A proline sits in the middle of the binding site on this target, a bacterial CENP-V/GFA domain-containing protein, just where a short strand gives way to a loop.

Target sequence: MRTGKIIDIHCRCGYKLFRYFKAGKGRLLKCLISRLTDDFVGLTGAETFSRPMCPQCGKELGIIMMIHGEPALKLNQGTIESIRL

The binder is a 124-residue nanobody, numbered sequentially rather than by an antibody scheme.

Starting sequence: EVQLVESGGGVVQPGRSLRLSCAASGFTLSIANMHWVRQAPGKGLEWIGNIFRNGKTNYNPSLKSLVTISRDDSTNTLYLQMNSLRAEDTAIYYCARGPLYYGPGNYYAYFDYWGKGTLVTVSS

Predicted starting complex, target first:
Amino acid sequence: MRTGKIIDIHCRCGYKLFRYFKAGKGRLLKCLISRLTDDFVGLTGAETFSRPMCPQCGKELGIIMMIHGEPALKLNQGTIESIRL
Amino acid sequence: EVQLVESGGGVVQPGRSLRLSCAASGFTLSIANMHWVRQAPGKGLEWIGNIFRNGKTNYNPSLKSLVTISRDDSTNTLYLQMNSLRAEDTAIYYCARGPLYYGPGNYYAYFDYWGKGTLVTVSS
């Protein structure tokens, strides 16, 4: 039985930013870097507290923070498009 | 094979302008986030600026009024225009490809490819 889904996260400019394994059902506010299945931005190389930029339009995607010892991207909801399921 | 080849360096007098070129092969510049960086003698790398895939640019705030980055997609060439050159602009200039981040106080980047560089010497 599957308890999560692979989803695509886009910039509002249309650029596909990454694919993510979403384990739960709630609104996606933070993305654990370890759950990325594809990374079209360079999120795995980002330092804590840095703000990765969309490669296409340059808008900030969010801020990198540590959650229980793991890096995560806290999403800028104004920059990303909702996930299609 | 990805290659980046910088050219246009040389000896120039203070106060003059200079345009550097970066010829790309093995990929199309417009699909990548491209940067100019430089390294002065005895110093670390300094990020000059970038151009995003959609053509928007960002610059190091300390250099913003002195530099312009542009891209010619028909020749797959990246350019750096530098104005009002000073002795402290003496450096090896590199073009590079990779992601951009904004950190505390400034931009930074990591590069997967960069060229051999072109030397600019500002001297009377």

All structures and outcomes here come from computed models of the complex, and none is measured. Each step mutates the baseline, meaning the best design so far, and mutations always refer to the binder.

## Step 1: Y108N and Y110E

In the binder's CDR3, Tyr108 hydrogen-bonds to target Glu47 and Ser50, while Tyr110 touches target Gly45 and bonds to Glu47. With both replaced, predicted binding goes down. The variant has no reliable pose. Lost aromatic packing and a new negative charge near target Glu47 are both plausible causes.

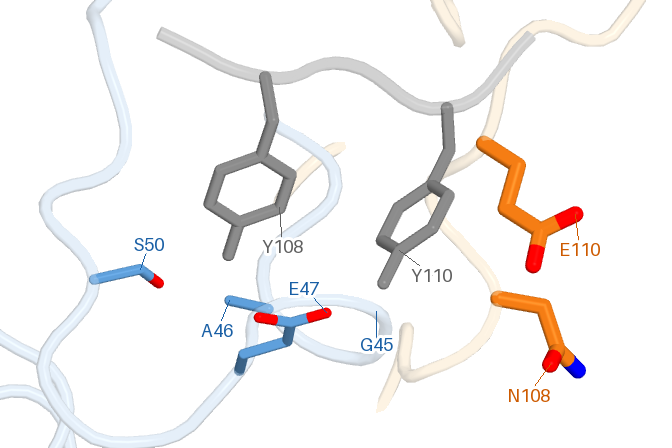
Y108N and Y110E laid onto the earlier pose, with old side chains gray, new ones orange, and target Gly45, Glu47 and Ser50 blue. Only one of the repeated predictions is pictured each time, with dashes for its possible hydrogen bonds; the text counts only contacts that most of the models share.

## Step 2: R53G and Y102K

Binder Arg53, in CDR2, lies against target Tyr15, Pro55 and Gln56, and binder Tyr102, in CDR3, packs and pairs backbones with target Arg51. Our calculations indicate that these mutations favor complex formation, and the variant becomes the baseline.

Gly53 keeps a backbone bond to target Pro55 and adds one to Gln56. Lys102 preserves its backbone pairing and forms a salt bridge with target Glu60. A closer backbone fit, the charge pair or both may account for the gain.

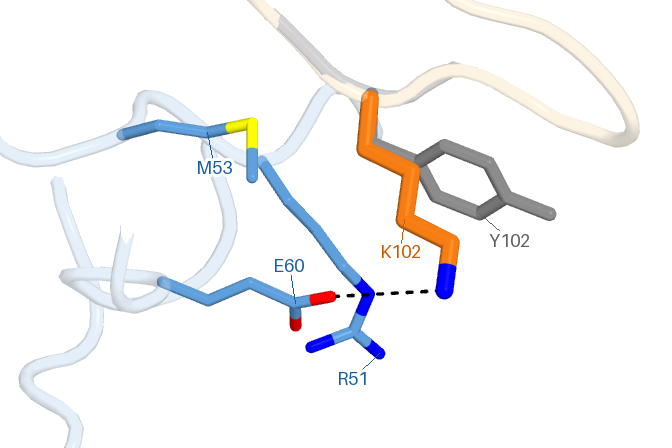
Y102K beside target Arg51, Met53 and Glu60.

## Step 3: G53R and K102R

Binder Gly53 bonds to the backbone of target Pro55 and Gln56, and binder Lys102 pairs with target Arg51 and Glu60. What the two arginines do to predicted binding is reduce it sharply. No dependable pose emerges. Arg53 is tolerated in the starting design, which casts some suspicion on Arg102, although their effects cannot be separated.

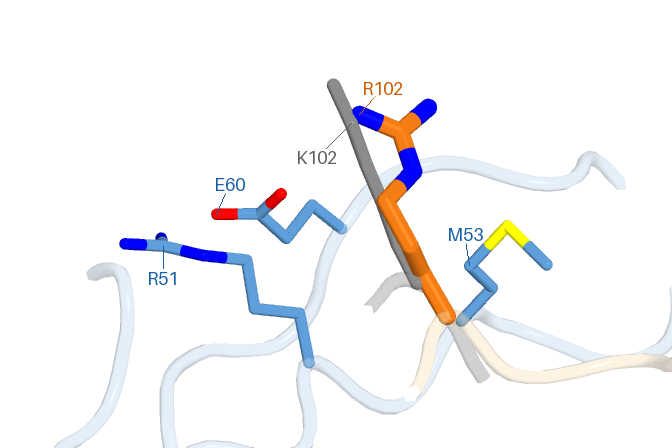
K102R with target Arg51, Met53 and Glu60.

## Step 4: K102R and Y108F

Binder Lys102 contacts target Arg51 and Glu60, and binder Tyr108 hydrogen-bonds to target Glu47 and Ser50. If the binder takes both mutations, the complex is expected to form far less readily. The model cannot place this variant with confidence. Both swaps look conservative, but arginine's broader tip or the missing tyrosine hydroxyl could upset the fit.

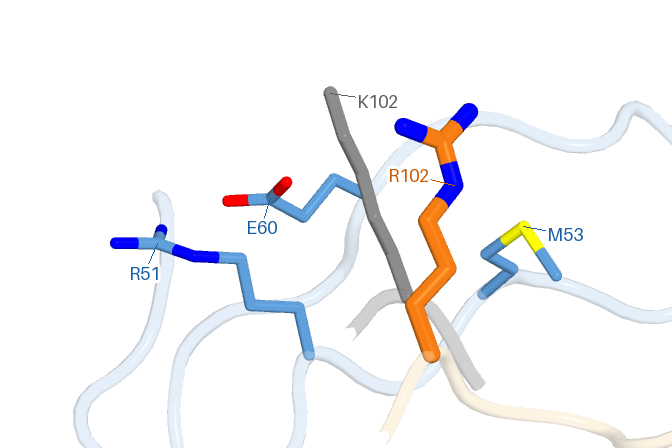
K102R near target Arg51, Met53 and Glu60.

## Step 5: G53Y and L100W

Binder Gly53 follows the backbone of target Pro55 and Gln56, while binder Leu100 rests on target Met53 and pairs with its backbone. The variant is predicted to bind much less avidly than the baseline. Its pose is uncertain, and either large ring might obstruct the close approach that backbone pairing needs.

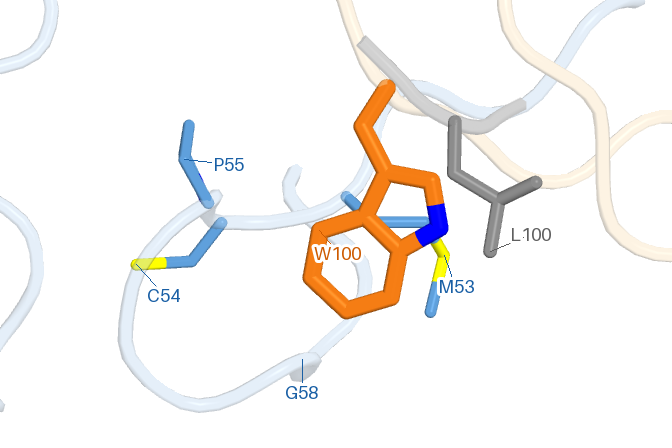
L100W with target Met53, Cys54, Pro55 and Gly58.

## Step 6: N33I and Y101F

Binder Asn33, in CDR1, touches target Pro55. Binder Tyr101 lies on target Ala46 and Pro52 and hydrogen-bonds to the Gly42 backbone. The mutations leave the nanobody a stronger predicted binder, and both are carried forward.

Ile33 still meets target Pro55. Phe101 gives up the hydrogen bond but extends its packing to target Ser50 and Arg51, while binder Tyr107 and Tyr108 lose contacts. Nonpolar side chains probably suit the target's prolines better, though neither mutation can be credited alone.

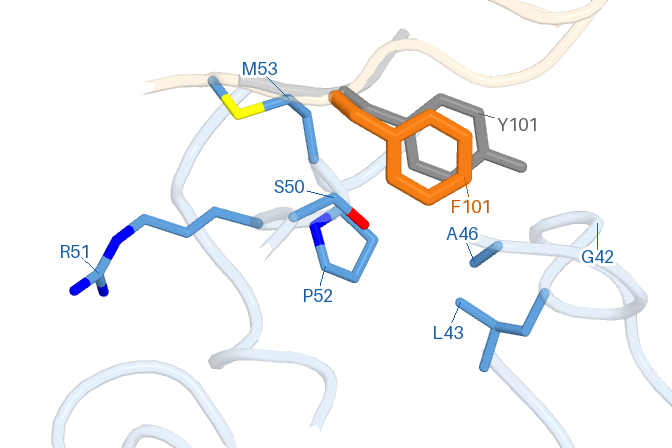
Y101F among target Gly42, Ala46, Ser50, Arg51 and Pro52.

## Step 7: P99G, F101Y and Y108F

Binder Pro99 sits on target Gly42, binder Phe101 covers target Ala46 and Ser50 through Pro52, and binder Tyr108 now has no lasting contact. What happens to modelled binding is that it falls steeply.

Gly99 only grazes target Val41, Tyr101 regains its bond to target Gly42, and Phe108 stays unengaged. Since the ring at 101 keeps its packing, losing the proline's contact and stiffness seems the likeliest cause.

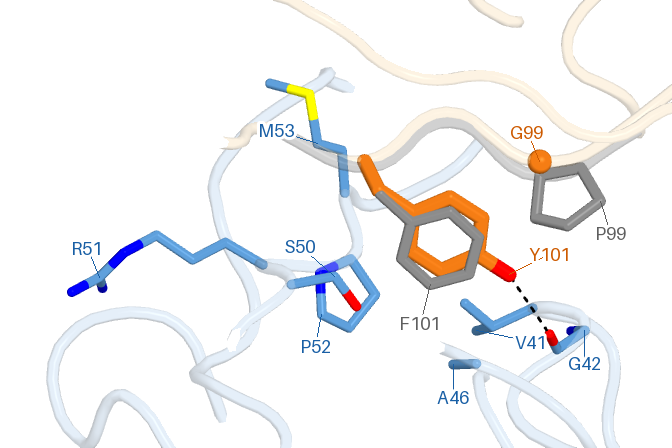
P99G and F101Y with target Val41, Gly42, Ala46 and Pro52.

## Step 8: N54H and K102Y

Binder Asn54 packs and pairs backbones with target Gln56. In this baseline, binder Lys102 bonds to target Arg51 and leans on Met53. The calculations indicate that the mutations strongly disfavor complex formation. They yield no trustworthy pose. Tyr102 is accommodated in the starting design, so His54 may fit poorly, but losing the lysine could matter too.

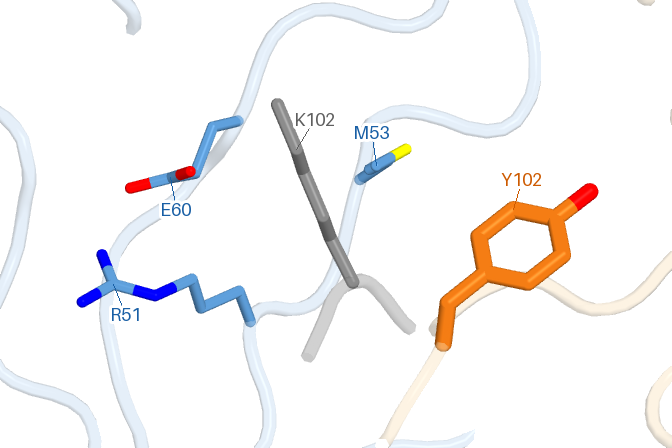
K102Y beside target Arg51, Met53 and Glu60.

## Step 9: I33N, K102D and P104S

Binder Ile33 touches target Pro55, binder Lys102 meets target Arg51 and Met53, and binder Pro104 has no stable partner. Relative to the baseline, the variant greatly reduces predicted binding. Its placement is unresolved. Asp102 may be repelled by target Glu60, and Asn33 takes nonpolar surface away from target Pro55.

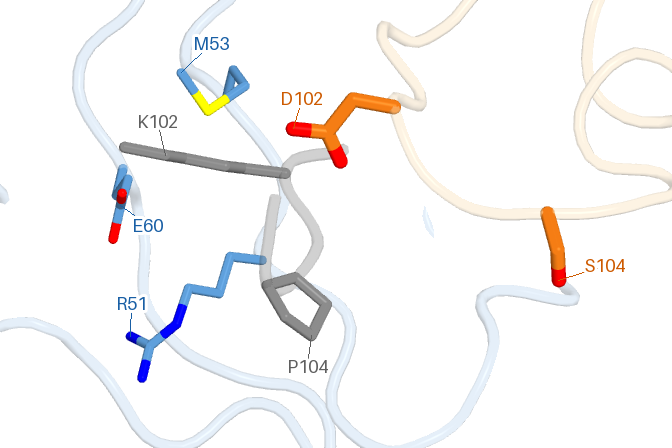
K102D and P104S laid onto the earlier pose, with target Arg51, Met53 and Glu60.

## Step 10: P99V and K102R

Binder Pro99 rests against target Gly42, and binder Lys102 against target Arg51 and Met53. With these mutations, the complex is expected to form much less readily.

Val99 merely brushes target Val41 and Gly42. Arg102 makes a salt bridge with target Glu60 but also brings its charge close to target Arg51. That repulsion and the looser contact at binder position 99 may both contribute.

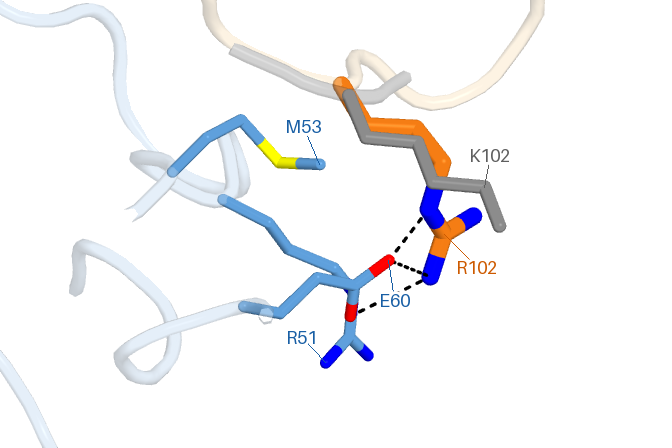
K102R among target Arg51, Met53 and Glu60.

## Step 11: A32P, P104T and G105S

Binder Ala32 scarcely reaches target Pro55, and binder Pro104 and Gly105 make no consistent contact. The variant is predicted to bind more avidly than the baseline and replaces it.

Thr104 now hydrogen-bonds to target Glu47, and Ser105 adds a backbone hydrogen bond to the same residue. Pro32 has no regular partner. The new polar contacts are the simplest explanation, though changes in loop shape may help.

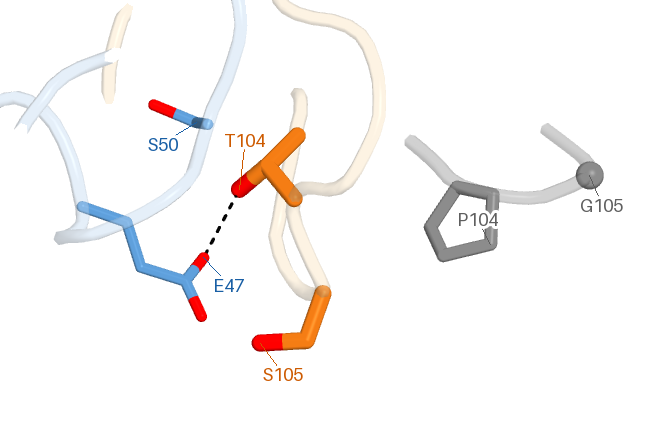
P104T and G105S near target Glu47 and Ser50, with the old binder laid onto the new pose.

## Step 12: I31L, L100A and K102R

Binder Ile31 makes a backbone hydrogen bond to target Tyr15. Binder Leu100 and Lys102 both touch target Met53 and pair with the backbone of its strand. The mutations leave a far weaker binder in the model.

Leu31 only skims target Tyr15 and Pro55. Ala100 bonds to the backbones of target Val41 and Met53 and touches Pro55, but stops packing against Met53. Arg102 loses its pairing with target Arg51, and binder Pro99 leaves target Gly42. CDR3 appears to settle into a poorer position.

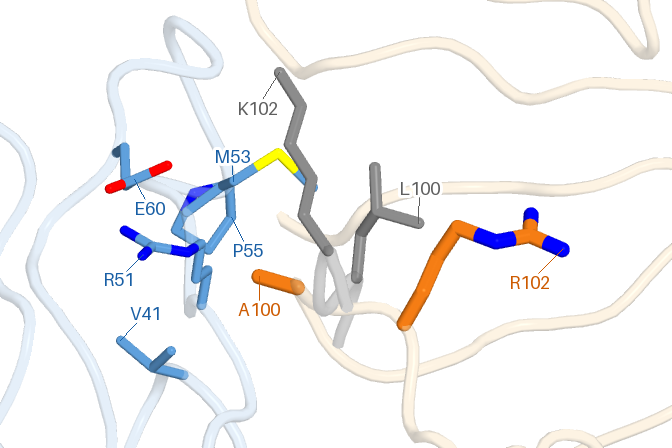
L100A and K102R with target Val41, Arg51, Met53, Pro55 and Glu60.

## Step 13: I31L and F52Y

Binder Ile31 bonds to target Tyr15, and binder Phe52 lies over target Pro55 and Gly58. With this pair, predicted binding goes up, and both mutations join the baseline.

Leu31 and Tyr52 keep the same partners, while binder Phe101 loses touch with target Arg51, so the contacts do not explain the gain. The result does suggest that Leu31 is not the main problem in step 12.

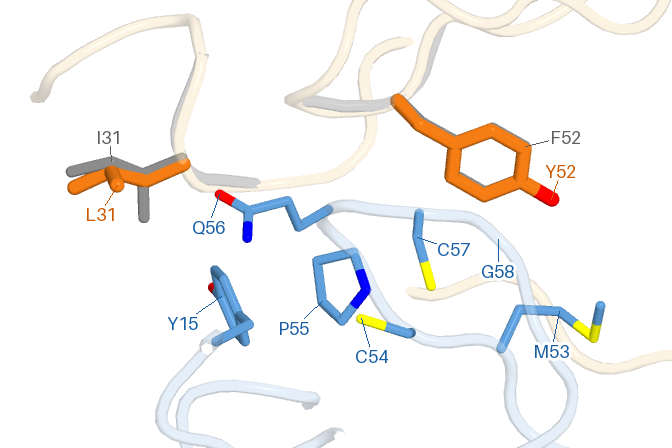
I31L and F52Y with target Tyr15, Pro55 and Gly58.

## Step 14: F101L and T104H

Binder Phe101 now spans target Leu43, Ala46, Ser50 and Pro52, and binder Thr104 bonds to target Glu47. Our calculations indicate that the mutations disfavor complex formation.

Leu101 reaches only target Ala46 and Pro52. His104 keeps the bond to target Glu47 and adds contacts with Thr48 and Ser50, but binder Ser105 loses its bonds to Glu47, and binder Lys102 its salt bridge to target Glu60. These losses probably outweigh what the histidine adds.

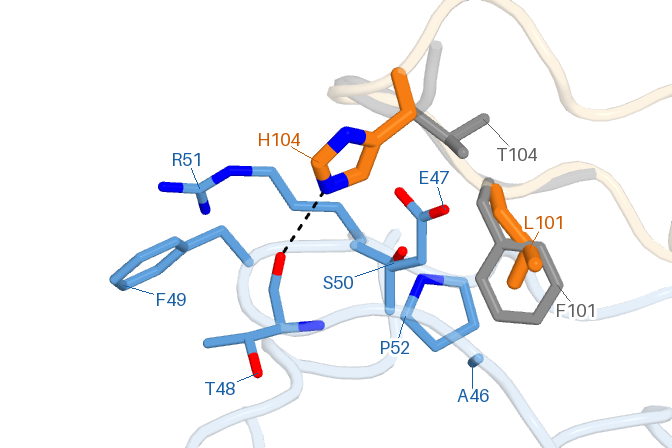
F101L and T104H with target Ala46, Glu47, Thr48, Ser50 and Pro52.

## Step 15: Y52H and G53I

Binder Tyr52 covers target Pro55 and Gly58, and binder Gly53 pairs with the backbone of target Pro55 and Gln56. What this variant does to computed binding is cut it severely. No convincing pose is found. A branched side chain at binder position 53 may hinder backbone pairing, and histidine offers a smaller, more polar ring for packing.

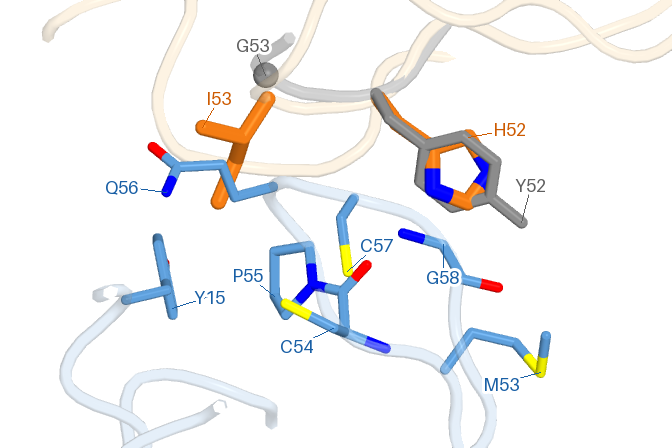
Y52H and G53I laid onto the earlier pose, with target Tyr15, Pro55, Gln56 and Gly58.

## Step 16: Y52F and Y110R

Binder Tyr52 contacts target Pro55 and Gly58, while binder Tyr110 touches target Ala46 and bonds to the Glu47 backbone. If the binder takes these mutations, the complex is predicted to form about as readily, and the baseline stays.

Phe52 packs as the tyrosine does. Arg110 still touches target Ala46 and bonds to the backbone of target Gly42, Thr44 and Gly45, while binder Pro99 loses its contact with Gly42. Both swaps may be tolerated, or their effects may cancel.

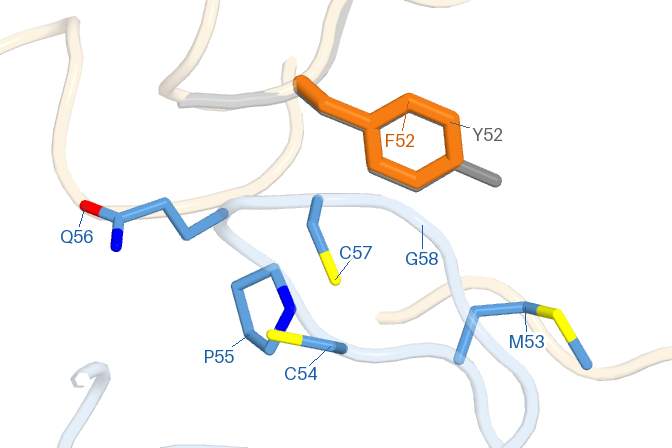
Y52F beside target Pro55, Gln56, Cys57 and Gly58.

## The best design

The baseline from step 13 is the best overall and is predicted to bind far better than the start. It carries I31L, A32P, N33I, F52Y, R53G, Y101F, Y102K, P104T and G105S.

Final sequence: EVQLVESGGGVVQPGRSLRLSCAASGFTLSLPIMHWVRQAPGKGLEWIGNIYGNGKTNYNPSLKSLVTISRDDSTNTLYLQMNSLRAEDTAIYYCARGPLFKGTSNYYAYFDYWGKGTLVTVSS

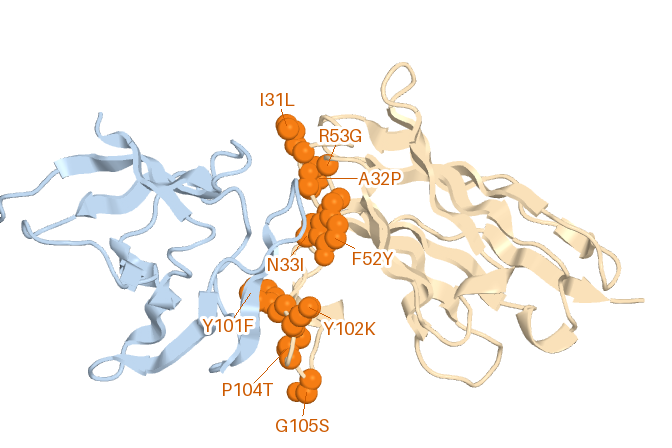
The final complex, with the target pale blue, the binder pale orange and side chains that differ from the start as orange spheres.

## What this target wants

The predictions favor a binder that pairs its backbone with the target's, using positions 100 and 102 along target Met53 and Arg51, and positions 53 and 54 along target Pro55 and Gln56. Every step combines mutations, so preferences at single positions are inferences.

Around target Pro55, the favored binder has a nonpolar Ile33, tyrosine or phenylalanine at 52, glycine at 53 and asparagine at 54. In CDR3, it keeps Pro99 and Leu100 and lays Phe101 over target Leu43, Ala46 and Pro52. Binder Lys102 can reach target Glu60, and small hydroxyl-bearing residues at binder positions 104 and 105 suit target Glu47. Binder position 110 appears to accept tyrosine or arginine.

The models argue against bulk at binder position 53, replacing Pro99, a much larger or smaller residue at 100, losing the ring at 101, and acidic residues near target Glu47 or Glu60. They also discourage arginine at 102: despite its resemblance to lysine, every variant carrying it is predicted to bind far worse.